# Side-chain substitutions in a nanobody against a 2Fe-2S ferredoxin-type protein

The target is a 2Fe-2S ferredoxin-type domain-containing protein from Acidobacteriota, possibly a single domain of it. The site combines an aromatic-rich N-terminal stretch with a short helical region and a loop near the C-terminus.

Target sequence: MAAPTTLFRPFTRLVKITILGKEFEVPENNPLLRCFQYLAPEAISYGRFCWNGECQSCRISFDLGDESASRAAISCKLMVQDGMRINGLTSEIRYGLRTLDLPKADE

Starting nanobody: EVQLAESGGGLVEPGGSLRLSCAASGRISKINTMGWGRQAPGKQRELVATILSDDQLYYVDSVKGRFTISRDNAKNTVYLQMNSLKPEDTAVYYCNALVILSSGRAITSWGQGTQVTVSS

Numbering is sequential along each chain, with no antibody scheme. Initially, CDR1 met target Y38, L39, P41 and E42. CDR2 covered target L7, F8, P10 and F11, framework L47 lay against target F11 and L14, and CDR3 reached target T99 and L100.

All structures and binding effects here are a prediction model's presumably reasonable guesses, and none was measured. Each step changed one nanobody residue in the parent sequence, meaning the best design up to then.

## Step 1: G104→H

Computed binding went down with G104→H. The CDR3 glycine had only grazed target T99 and D101, and the histidine variant had no reliable pose. The loop may have needed glycine's small size or backbone freedom.

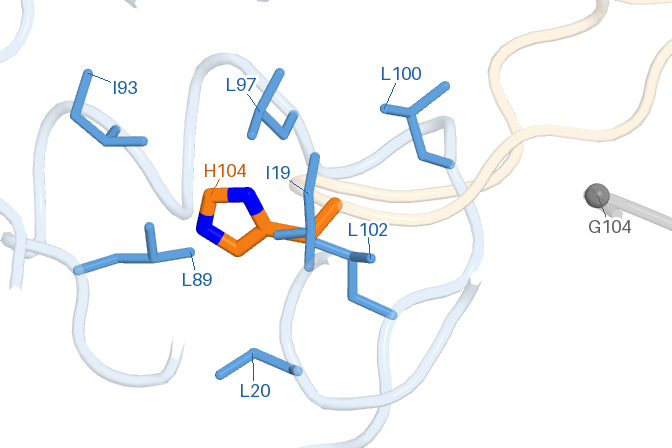
G104→H laid onto the parent's pose near target L100 and L102, with the old side chain gray, the new one orange and target residues blue. The close-ups each come from a single predicted structure, whose polar contacts are dashed; the text follows the consensus of the predictions, so the two can differ.

## Step 2: K30→G

K30→G was predicted to be damaging. The CDR1 lysine had formed a salt bridge with target E42, which glycine cannot make. The variant could not be placed with confidence, suggesting that this charge pair helped position the loop.

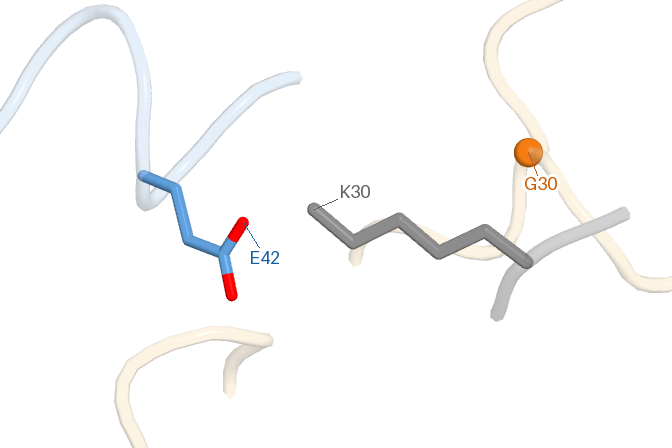
K30→G overlaid on the parent's pose beside target E42.

## Step 3: L52→R

The modelled interface deteriorated with L52→R. In CDR2, leucine had packed against target F8 and P41, whereas arginine yielded no dependable pose. A long, charged side chain was probably a poor match for those nonpolar rings.

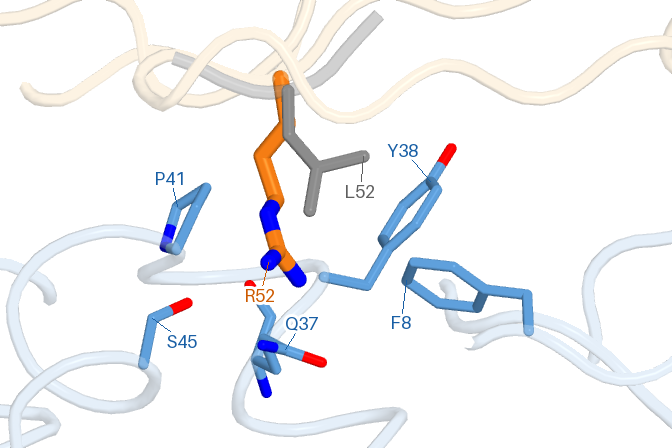
L52→R overlaid on the parent's pose near target F8, Y38 and P41.

## Step 4: Q56→Y

Q56→Y lowered computed binding. The CDR2 glutamine had rested on target L7, and with tyrosine the binding geometry became uncertain. Although tyrosine can pack against leucine, its broad, rigid ring may not have fitted here.

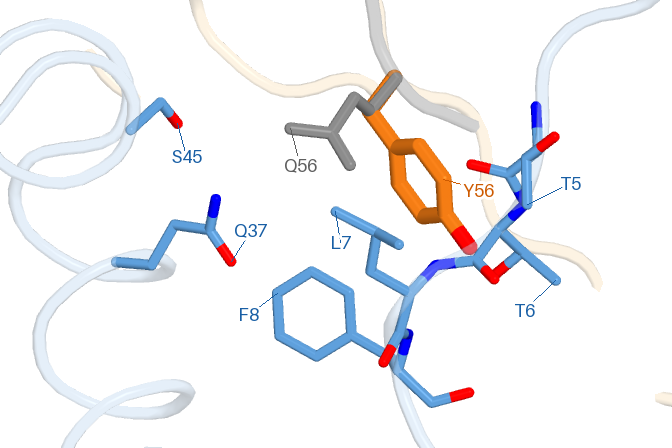
Q56→Y overlaid on the parent's pose near target L7, F8 and Q37.

## Step 5: G104→Y

With G104→Y, the modelled interface deteriorated. Glycine's faint contact with target T99 and D101 gave way to an unsettled pose. As with histidine, a ring may have crowded or reshaped the loop.

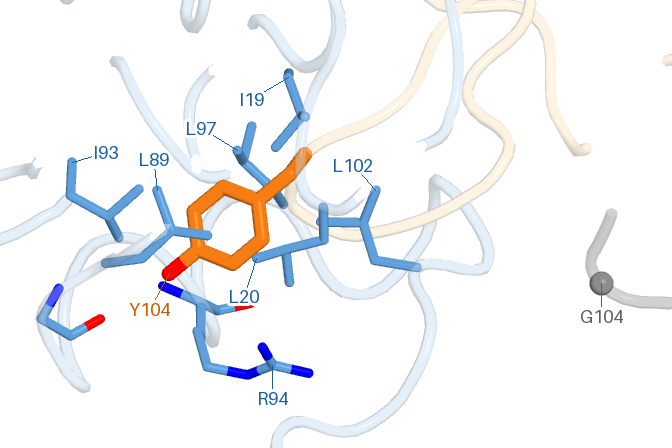
G104→Y overlaid on the parent's pose near target L20, I93 and L102.

## Step 6: G104→D

G104→D was predicted to be damaging, and no convincing complex emerged. Aspartate might have been repelled by nearby target D101, but the neutral replacements had also fared poorly, making loss of glycine itself the simpler explanation.

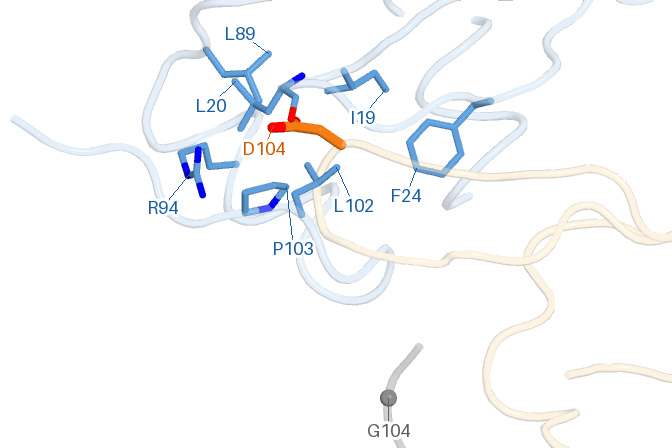
G104→D overlaid on the parent's pose near target L20, F24 and L102.

## Step 7: K30→N

Computed binding fell with K30→N. Asparagine can donate hydrogen bonds, but it lacks the reach and charge behind lysine's salt bridge to target E42. The pose was uncertain, as with glycine, so polarity alone appeared insufficient.

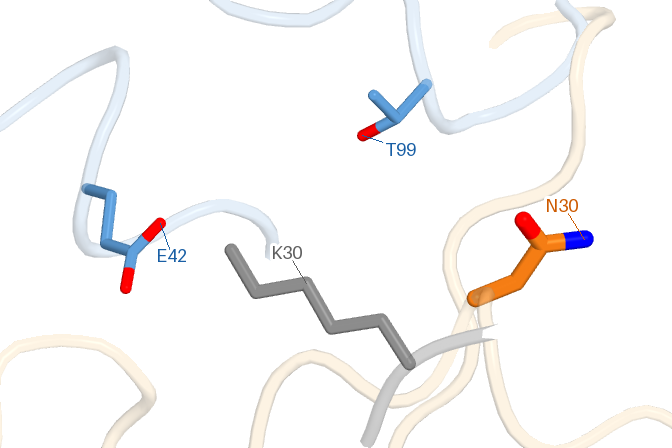
K30→N overlaid on the parent's pose near target E42 and T99.

## Step 8: Q56→M

Q56→M was predicted to be strongly advantageous. Where glutamine had touched target L7, methionine packed against target Q37. Nanobody Y58 also gained packing on target F8, and framework E46 on target T12. Methionine keeps glutamine's slender, flexible shape without the polar amide, which may have let CDR2 settle where tyrosine's ring could not. This variant became the parent sequence.

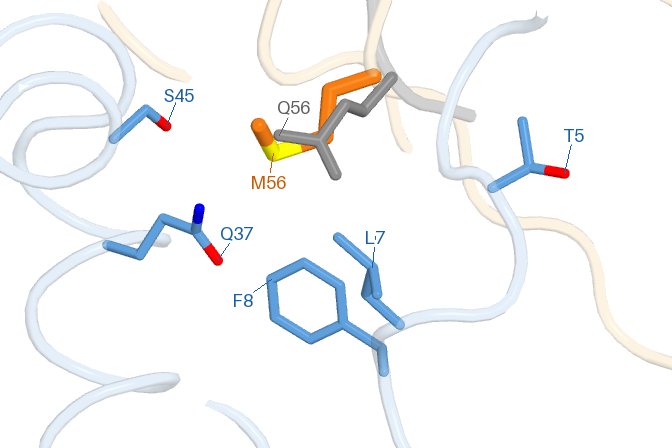
Q56→M with target L7, F8 and Q37.

## Step 9: T33→A

Computed binding went down with T33→A. In CDR1, threonine had both packed on target Y38 and hydrogen-bonded to its backbone, while alanine kept only the packing. Elsewhere, nanobody S53 and D54 gained hydrogen bonds to target E42 and S45, respectively, and M56 reached target F8. In this background, those gains apparently did not offset the change, and threonine stayed.

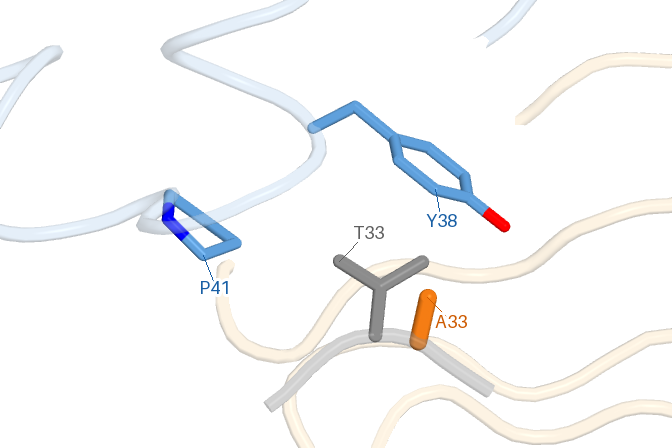
T33→A beside target Y38 and P41.

## Step 10: Y58→H

Y58→H was predicted to be tolerated, leaving computed binding about level. This CDR2 histidine still packed on target P10 and F11, but lacked tyrosine's contact with F8 and its hydrogen bond to the F11 backbone. Ring packing on P10 and F11 may therefore have been the main job here. The parent sequence kept tyrosine.

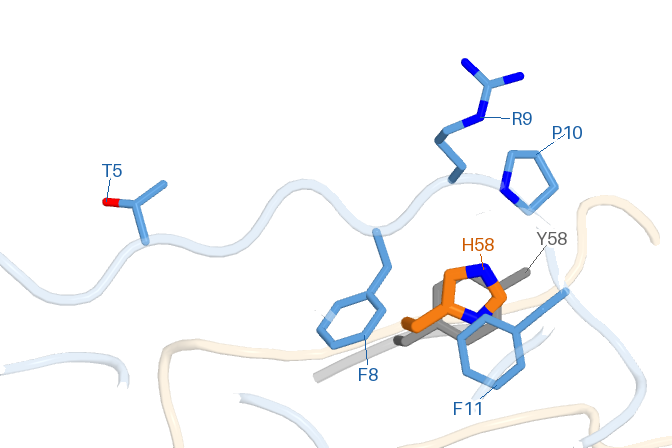
Y58→H with target F8, P10 and F11.

## Step 11: T50→D

The modelled interface deteriorated sharply with T50→D. The CDR2 threonine had only brushed target F11 and Y38, yet aspartate left no trustworthy pose. Enclosing a carboxylate beside aromatic rings, away from water and without a countercharge, would plausibly be costly.

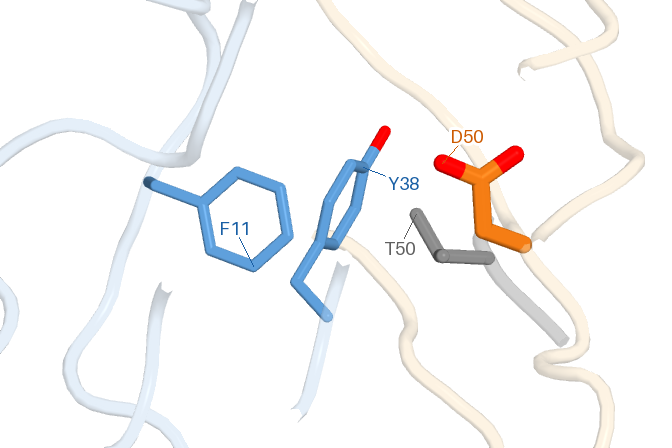
T50→D overlaid on the parent's pose near target F11 and Y38.

## Step 12: D54→N

Computed binding went up with D54→N. In the current parent sequence, this CDR2 aspartate had no consistent target contact. Asparagine packed on target P41 and E42 and hydrogen-bonded to S45, while nanobody S53 gained a hydrogen bond to target E42 and M56 packed on target F8. Removing a negative charge near E42 probably eased the loop's approach. The substitution joined M56 in the parent sequence.

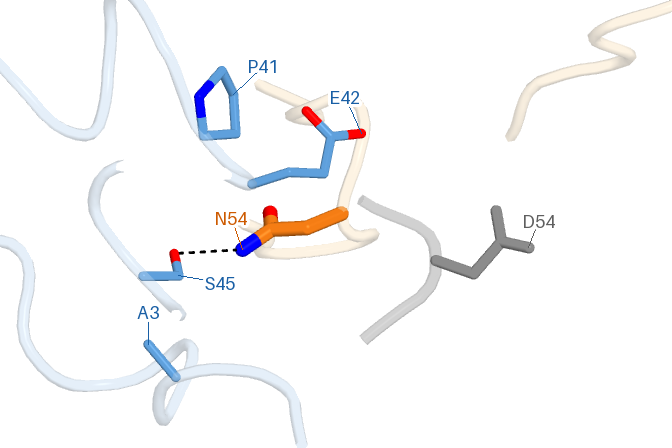
D54→N near target P41, E42 and S45, with the earlier nanobody laid onto the new pose.

## Step 13: A106→E

A106→E was predicted to be severely damaging. The small CDR3 alanine had sat against target L100, and glutamate produced no reliable placement. Its length and charge both seemed ill-suited to that hydrophobic contact.

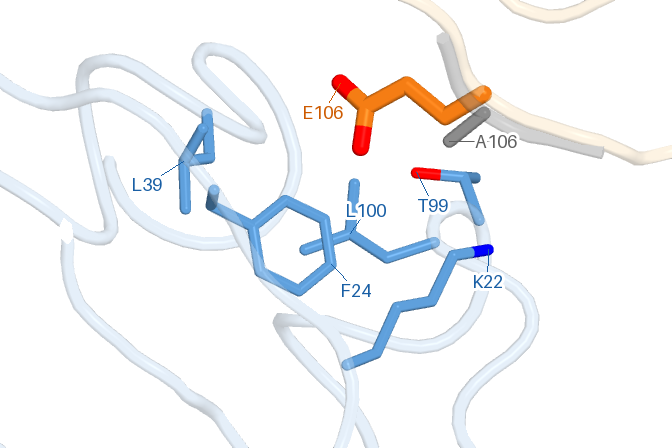
A106→E near target F24, L39 and L100.

## Step 14: G104→E

Computed binding dropped steeply with G104→E. Glycine still barely met target T99 and D101, and its replacement again left the pose unresolved. Rings and acids had both been unfavorable, consistent with a need for little bulk or a flexible backbone, though the contacts could not tell which.

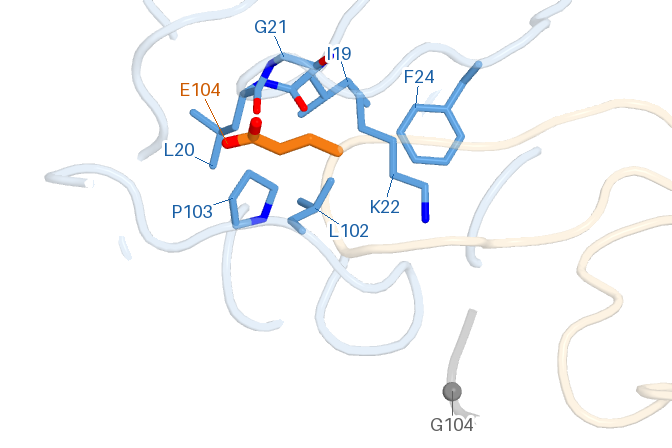
G104→E overlaid on the parent's pose near target L20, F24 and L102.

## Step 15: T33→A

The modelled interface improved with T33→A, now made alongside N54. As in step 9, alanine kept the packing on target Y38 and gave up the backbone hydrogen bond. This time CDR3 shifted its contacts: L98 gained target Y38, T108 gained target E25, and A106 moved from target L100 to F24. Nanobody T50 lost its packing on target Y38, and Q44 its hydrogen bond to target R13.

With N54 already holding CDR2 against the target, the smaller side chain may have permitted useful repacking, although the contacts do not fully explain the reversal. A33 entered the parent sequence.

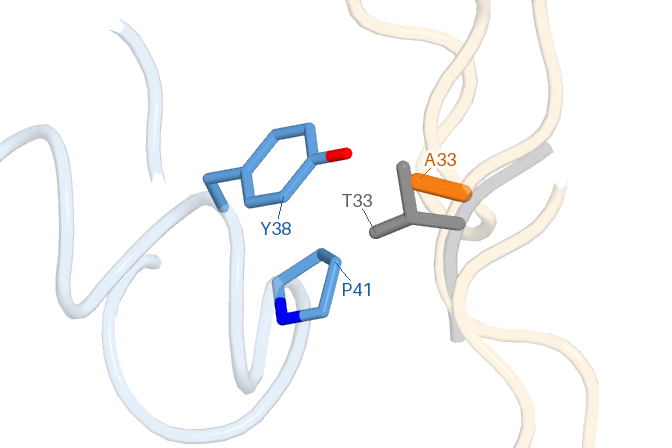
T33→A in the N54 background, beside target Y38 and P41.

## Step 16: N32→L

N32→L caused a large fall in computed binding. The CDR1 asparagine had packed on target P41 and hydrogen-bonded to the L39 backbone. Leucine cannot supply that side-chain bond, which probably explains why no well-defined pose remained.

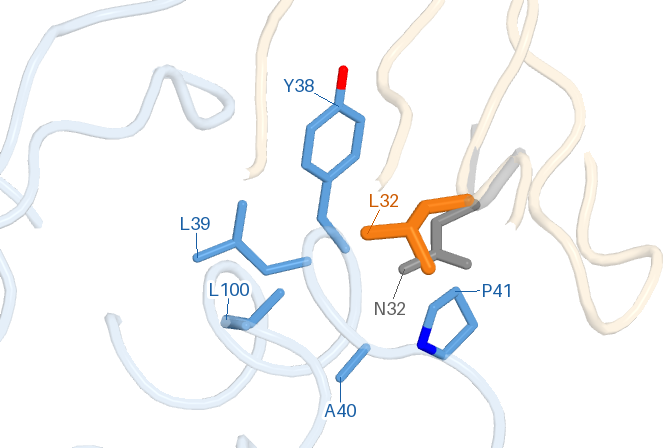
N32→L overlaid on the parent's pose near target L39, A40 and P41.

## What this target wants from a binder

The best design carried T33→A + D54→N + Q56→M. Its interface was confidently modelled, and its predicted binding was far better than at the start.

Final nanobody: EVQLAESGGGLVEPGGSLRLSCAASGRISKINAMGWGRQAPGKQRELVATILSNDMLYYVDSVKGRFTISRDNAKNTVYLQMNSLKPEDTAVYYCNALVILSSGRAITSWGQGTQVTVSS

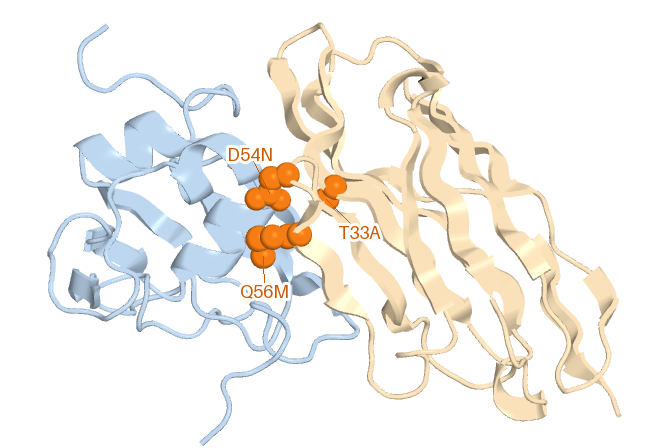
The final complex, with the target pale blue, the nanobody pale orange and the side chains changed from the start as orange spheres.

The predictions favored nonpolar and aromatic coverage of the target's rings: L52 on F8, Y38 and P41, flexible M56 on L7, F8 and Q37, and tyrosine or histidine at 58 on P10 and F11. Framework L47 on target F11 through L14, and L98 on target Y38 and L39, also contributed contacts but were never varied.

Around the target's helical region, they favored precise polar partners: positive K30 for E42, N32 for the L39 backbone, and neutral N54 for S45. Alanine at 33 was preferred only with N54 present.

They argued against acids at nanobody positions 50 and 106, arginine at 52, tyrosine at 56, leucine at 32, and shortening K30 to a neutral residue. They also favored keeping G104, which tolerated none of the replacements tried despite hardly touching the target.